# Fitting a helical minibinder to a phage-associated protein

The target, a phage-associated protein from Pseudomonadota, poses a problem of mixed chemistry. Its site combines nonpolar side chains, which favor burial, with acidic groups and exposed loop backbone, which need water or a polar partner. A binder must cover the former without stranding the latter.

Target sequence: MTVRIKGVTVELNGADYVIPPIALGALEQLQERIGSFDGNAADAGQISTVIDCAHAALKRNYPDLTREEAADLIDIGNMNEVFAAVMDVSGLKRKEQEAAQAGEARAAD

Starting sequence of the 73-residue minibinder: SSEFRRAFQAFIAEDYTRELRANGADEEDIEWVRRRGEEVAASGDPRLFARWFRRAIRLLRRAIRRRREREAQ

Predicted structure:
Amino acid sequence: MTVRIKGVTVELNGADYVIPPIALGALEQLQERIGSFDGNAADAGQISTVIDCAHAALKRNYPDLTREEAADLIDIGNMNEVFAAVMDVSGLKRKEQEAAQAGEARAAD
Amino acid sequence: SSEFRRAFQAFIAEDYTRELRANGADEEDIEWVRRRGEEVAASGDPRLFARWFRRAIRLLRRAIRRRREREAQ
Repeated sequence: MTVRIKGVTVELNGADYVIPPIALGALEQLQERIGSFDGNAADAGQISTVIDCAHAALKRNYPDLTREEAADLIDIGNMNEVFAAVMDVSGLKRKEQEAAQAGEARAAD
Repeated sequence: SSEFRRAFQAFIAEDYTRELRANGADEEDIEWVRRRGEEVAASGDPRLFARWFRRAIRLLRRAIRRRREREAQ
């Protein structure tokens, strides 16, 4: 599948997804919920926040993806990785992933 | 946890500061976002973060728009 927007690749439910950063308009609507995020996967509100943000981001590359389908992809085991990918506006996490996949370690110091 | 929340907010503040620079935002705006973002992230307070974040998003959207207009001539 050809994706329109660069992002962090994450394996979800056995398939690779390229998760682009969330659009700024969606961020404005979710900003307070995002600010309270602390990675507590037992908190239904935290999970719902991740699902809403992930759906908004994923549909930029997968326009037919529904919220229900996004909710089915996200679980306790992957929600933090997904959320970090969604919030990667500058592409820093994407660039780190690309460097790691190339098998080249940057010099420490 | 509150340590994770502060670290996550700090990540966002650094990310937006970097993106503002990349889009040629005014230096005064870049410095406000960086400095206030750092203070807010140290607190971990969701309400302070939301207020800061709303302004950071607006400043970034403006910087992107101005950059695109400059490039379009």

All structures and binding outcomes here were computed, and none came from an assay.

The binder's helix 1 initially lay against target F37, D38, F83, M87, V89 and S90, while helix 3 covered the target's helical stretch from L24 to S36. Every substitution below was made in the binder, and each variant was compared with the parent sequence, meaning the best design up to that point.

## I64→F

I64, in helix 3, only grazed target L24. The I64→F variant gained predicted affinity and became the parent sequence. F64 packed against L24, probably because its larger ring reached nonpolar surface that isoleucine had left exposed.

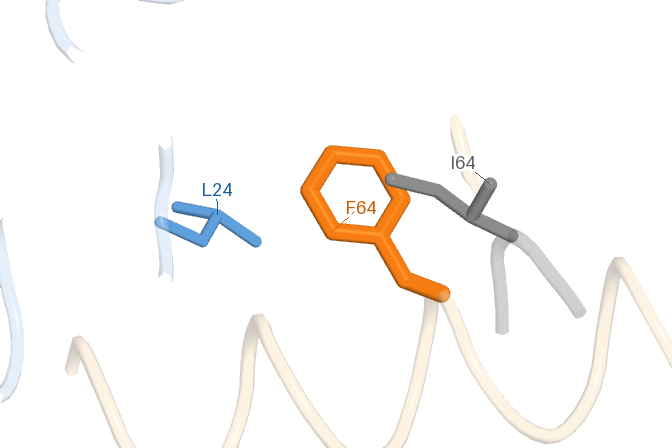
I64→F beside target L24, with the old side chain gray, the new one orange and target residues blue, as in all close-ups. These views use one predicted model apiece and draw its polar contacts as dashes; some don't hold up in repeat predictions, and the text doesn't count them.

## F4→V

F4, early in helix 1, rested on target F37, D38, G39 and N80. Due to F4→V, the modelled interaction was reinforced, and the substitution was kept. V4 touched only D38, but neighboring R5 now lay along target G35, S36 and F37. Although binder F8 and R61 lost some packing, removing the ring may have let the helix settle closer to this loop.

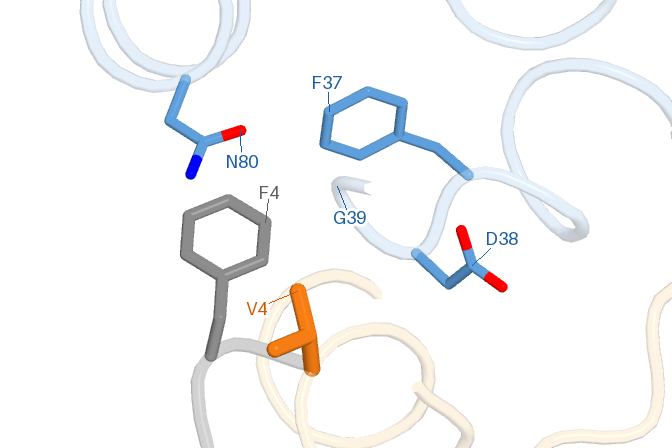
F4→V with target F37, D38, G39 and N80.

## Y16→F and F53→L

Y16 in helix 1 touched target V89, and F53 in helix 3 touched L27, Q31 and I34. Following Y16→F and F53→L, the complex was predicted to be more stable, and both were carried forward. F16 bridged target L27 and V89, while L53 kept L27 and Q31 but gave up I34. Shedding a hydroxyl could suit this nonpolar patch, as could a smaller residue at 53, but their effects were not separated.

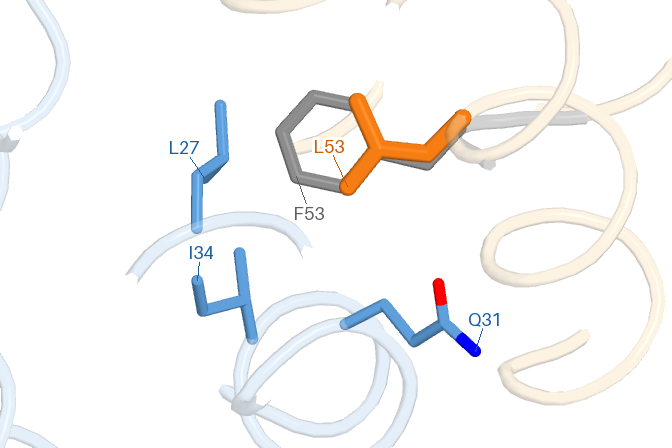
F53→L with target L27, Q31 and I34.

## D15→E and E19→F

In helix 1, D15 hydrogen-bonded to target S90 and the V89–S90 backbone, close to the like charge of D88. E19 rested on V89 and S90. Together, D15→E and E19→F were unfavorable for predicted binding and were dropped. E15 kept the hydrogen bonds but pressed against D88, while F19 found no new partner. Repulsion between the acids or loss of the glutamate at 19 could have been responsible.

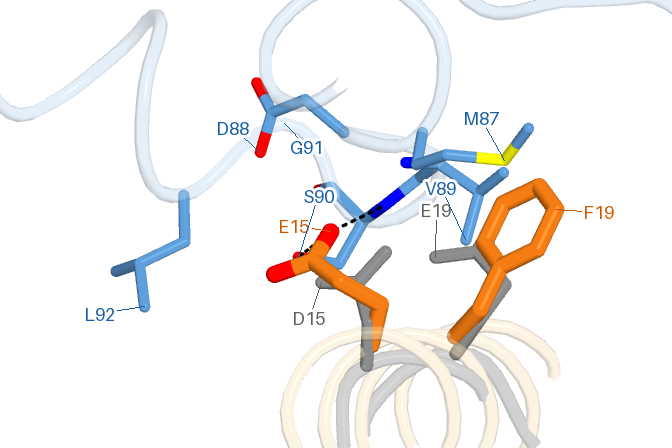
D15→E and E19→F beside the target segment from M87 to L92.

## R5→Y

R5 stretched along target G35, S36, F37 and D38. R5→Y left the binder's predicted hold far looser than that of the parent sequence. No reliable binding pose emerged, so new contacts could not be assigned. A rigid, neutral ring probably could not replace a flexible cation beside this acidic loop.

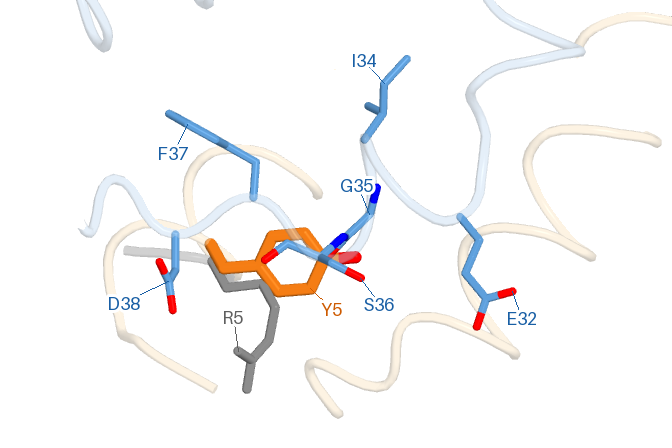
R5→Y laid onto the parent's pose, near target G35, S36, F37 and D38.

## R5→M, R18→I and I57→L

R5 lined target G35 to D38, R18 in helix 1 touched L92, and I57 in helix 3 covered L24, L27 and E28. Introducing R5→M, R18→I and I57→L sharply lowered predicted binding. The binder could not be placed with confidence. Losing R5 may have sufficed, as the tyrosine variant suggested, but the other substitutions could have contributed.

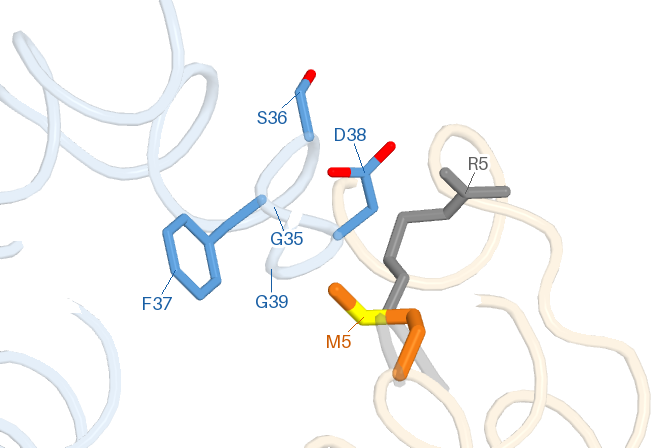
R5→M with target residues G35 to G39.

## F11→V, P46→L and R61→N

F11 in helix 1 touched target M87. In helix 3, P46 met G35 and S36, and R61 lay on L24 while forming a salt bridge with E28. The variant with F11→V, P46→L and R61→N lost much of its predicted affinity and had no dependable pose. Asparagine could not supply the charge that paired with E28, though this was only one possible cause.

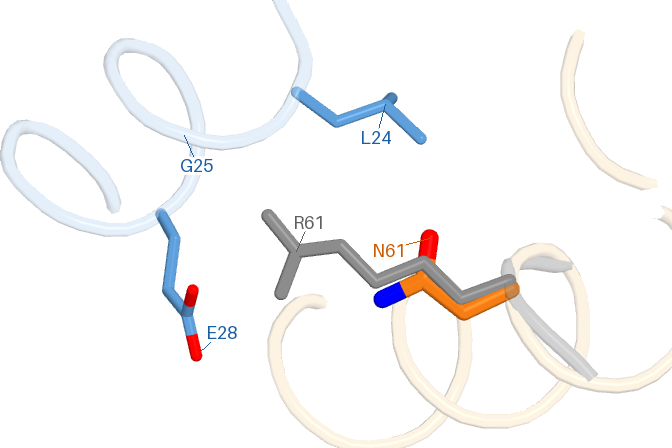
R61→N laid onto the parent's pose, near target L24, G25 and E28.

## R61→Y

Here R61, with its packing on target L24 and salt bridge to E28, was changed alone. Due to R61→Y, the modelled interaction was severely undermined, and the pose became uncertain. Arginine offers both a hydrocarbon stem and a charged tip, and tyrosine presumably could imitate only the stem.

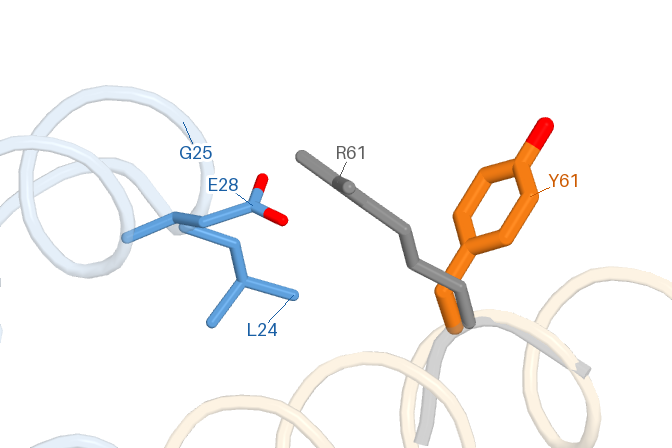
R61→Y laid onto the parent's pose, near target L24, G25 and E28.

## V4→T, A50→L and R54→L

V4 touched target D38, while in helix 3 A50 sat against Q31 and E32, and R54 against Q31. Following V4→T, A50→L and R54→L, the complex was predicted to be much less stable, with no trustworthy pose. Leucine may have crowded the space that alanine occupied, or suited these polar neighbors poorly, but no substitution could be singled out.

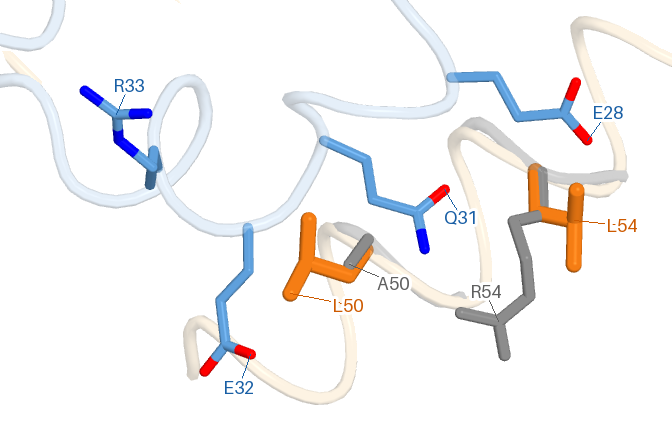
A50→L and R54→L laid onto the parent's pose, near target E28, Q31, E32 and R33.

## F8→A, D15→S and R47→K

F8 in helix 1 packed on target F37 and F83, D15 bonded to the V89–S90 loop near D88, and R47 in helix 3 formed a salt bridge with E32. Together, F8→A, D15→S and R47→K were favorable for predicted binding, and all three entered the parent sequence.

S15 kept the backbone hydrogen bonds without placing a negative charge near target D88. A8 only brushed its former partners, and K47 touched E32 without the salt bridge, but binder F11 gained target A84 and D88. Relieved repulsion and repacking of helix 1 were both plausible reasons, and neither was isolated.

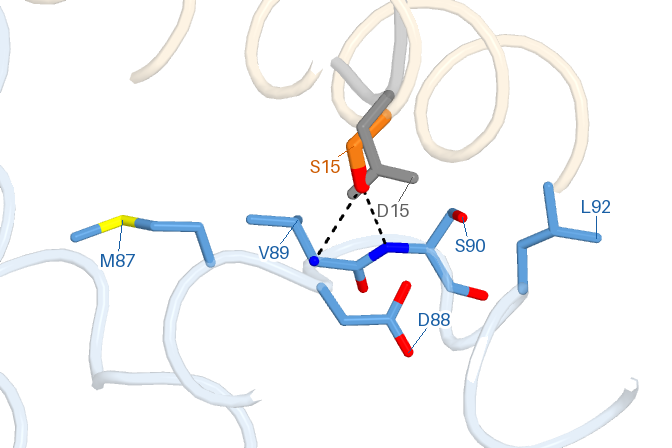
D15→S with target M87, D88, V89, S90 and L92.

## A50→P

A50 lay against target Q31 and E32. A50→P left the modelled hold much looser than in the parent sequence. P50 kept only E32, binder R5 lost target G35 and S36, and P46 lost G35. Proline lacks the amide hydrogen that a helix uses for bonding, so it may have distorted helix 3 and shifted the binder.

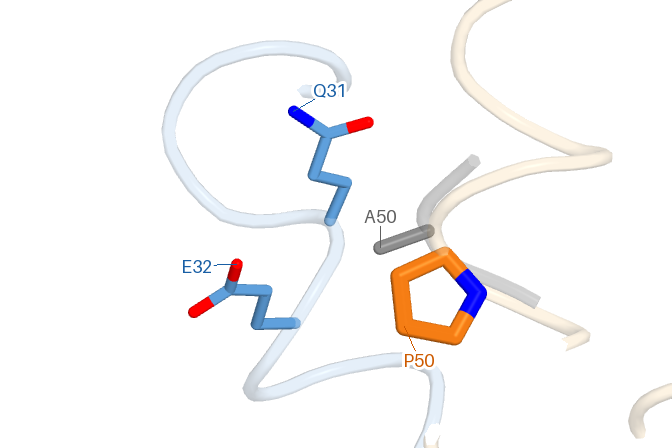
A50→P with target Q31 and E32.

## R61→Y alongside A8, S15 and K47

In the updated parent sequence, R61 still touched target L24 and paired with E28. Introducing R61→Y greatly lowered predicted binding. This time a pose was available, in which Y61 kept L24 but the salt bridge was gone. Binder F11 and R18 also lost target K93 and L92, respectively. Nonpolar contact alone apparently could not replace the charge pair.

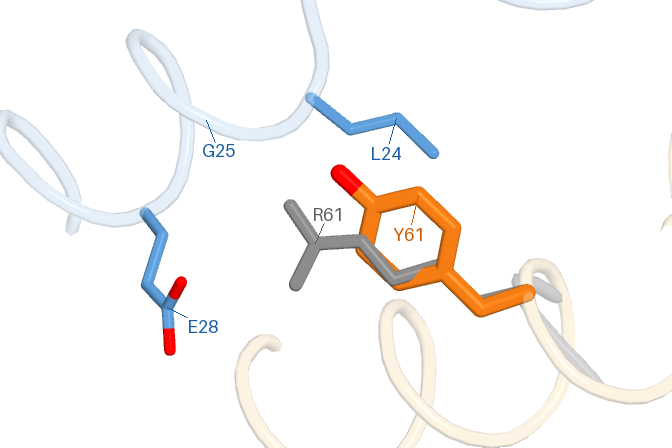
R61→Y with target L24, G25 and E28.

## S15→R

S15 hydrogen-bonded to the backbone of target V89 and S90. The S15→R variant suffered a large loss of predicted affinity and yielded no credible pose. Although a positive charge might seem to complement target D88, arginine was probably too bulky to preserve this close approach to the loop.

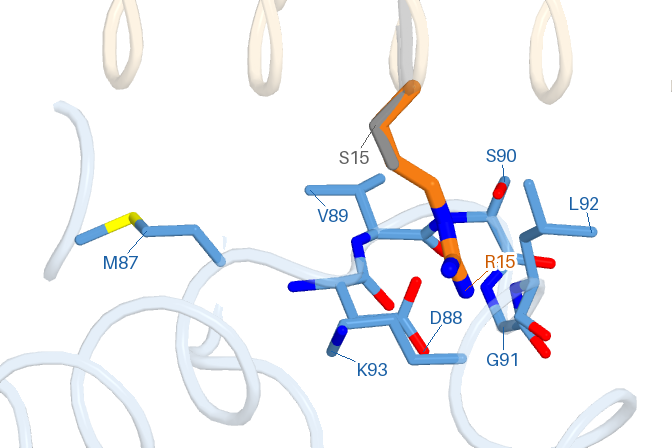
S15→R laid onto the parent's pose, beside target residues M87 to K93.

## E19→H

E19 rested on target V89 and S90. Due to E19→H, the computed interaction was badly undermined. H19 kept both contacts and added a hydrogen bond to the V89 backbone, while binder R18 lost its bond to S90. Glutamate may have helped position R18, but this exchange of bonds did not explain so large a decline.

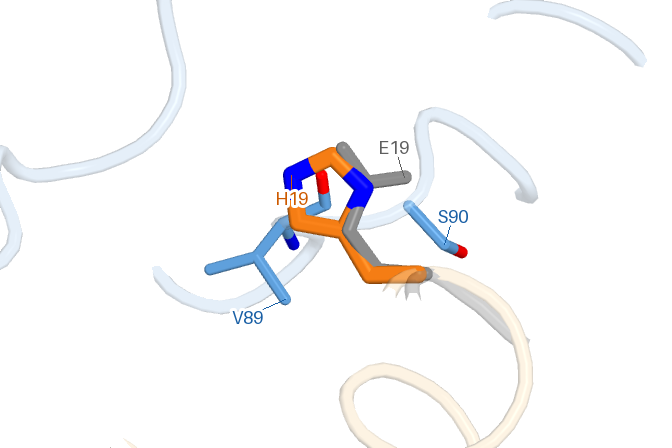
E19→H with target V89 and S90.

## R54→F and I57→T

R54 touched target Q31, and I57 spanned L24, L27 and E28. Following R54→F and I57→T, the modelled complex was far less stable, and its geometry was unresolved. Threonine would put a hydroxyl against two leucines, and phenylalanine a ring against a polar amide, so either could have been costly.

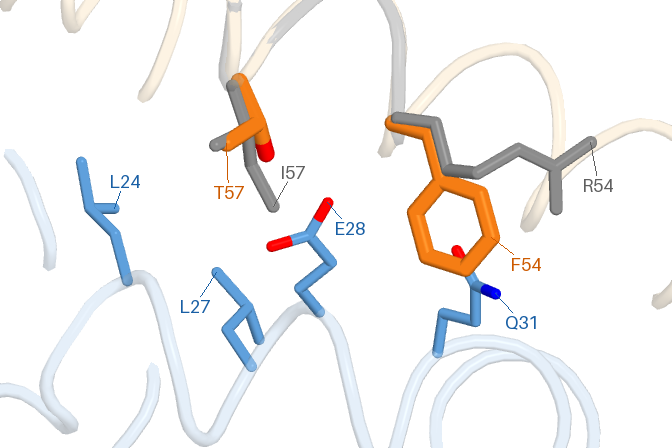
R54→F and I57→T laid onto the parent's pose, near target L24, L27, E28 and Q31.

## R5→H, R18→E and I57→G

R5 lined target G35 to D38 and formed a salt bridge with D38. R18 bonded to S90 and touched L92, and I57 covered L24, L27 and E28. The combination of R5→H, R18→E and I57→G was strongly unfavorable for predicted binding, leaving no reliable pose. Each substitution plausibly did harm, by weakening a charge pair, reversing a charge or removing a packed side chain.

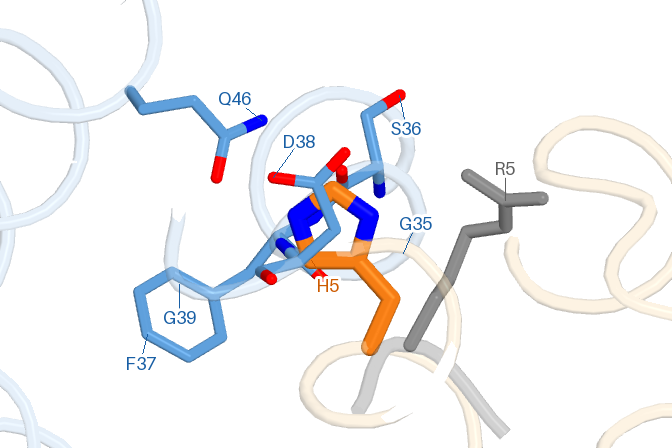
R5→H laid onto the parent's pose, near target G35 to G39 and Q46.

## P46→V and I57→L

P46 sat on target G35 and S36, and I57 on L24, L27 and E28. P46→V with I57→L left the predicted hold far looser, and the binder's placement was in doubt. Both substitutions preserved nonpolar character, which suggested that shape mattered at one or both positions.

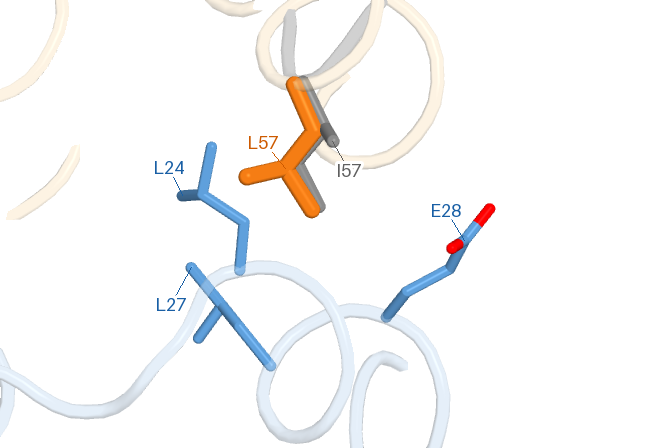
I57→L laid onto the parent's pose, near target L24, L27 and E28.

## R54→T

R54 packed against target Q31. Introducing R54→T left predicted binding essentially intact, and the parent sequence was retained. T54 hydrogen-bonded to Q31, perhaps compensating for the lost packing. Neither arginine's length nor its charge appeared essential here.

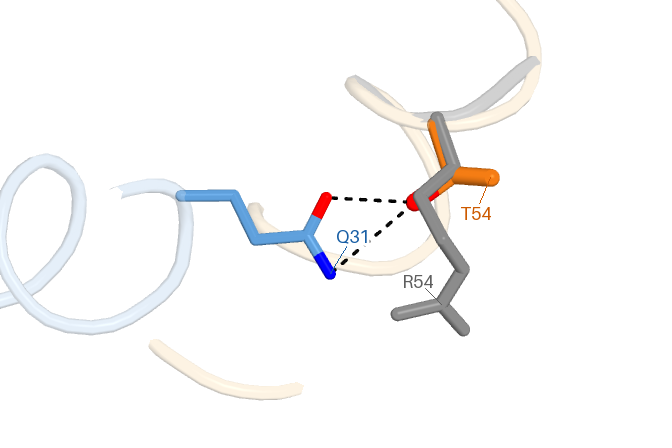
R54→T with target Q31.

## The final design

The best design was the variant that introduced F8→A, D15→S and R47→K, having inherited I64→F, F4→V, Y16→F and F53→L. Its predicted binding was far better than that of the starting design, and its interface was modelled with confidence.

Final sequence: SSEVRRAAQAFIAESFTRELRANGADEEDIEWVRRRGEEVAASGDPKLFARWLRRAIRLLRRAFRRRREREAQ

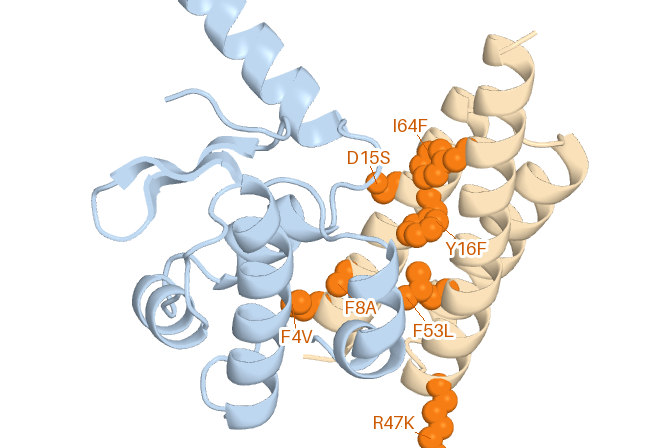
The final complex, with the target pale blue, the binder pale orange and side chains that differ from the start as orange spheres.

## What the target wants from a binder

The predictions favored arginine at binder positions 5 and 61, where it combined packing with salt bridges to target D38 and E28. Tyrosine alone was very costly at either position.

They also favored nonpolar cover for target L24, L27, M87 and V89, supplied by binder F11, I12, F16, L53, I57 and L60. Every variant that replaced I57 fared badly, though always with other substitutions present. Bulk helped only selectively. Phenylalanine was preferred to isoleucine at 64, although its L24 contact was not evident in the final model, while valine was preferred to phenylalanine at 4.

At the target's V89–S90 loop, the favored design used a small, neutral hydrogen-bonding residue at binder position 15, together with R18 and E19. Position 50 stayed small, and position 54 accepted either arginine or threonine beside target Q31. The predictions argued against arginine at 15, histidine at 19, proline at 50 and, above all, giving up either of the charge pairs with D38 and E28.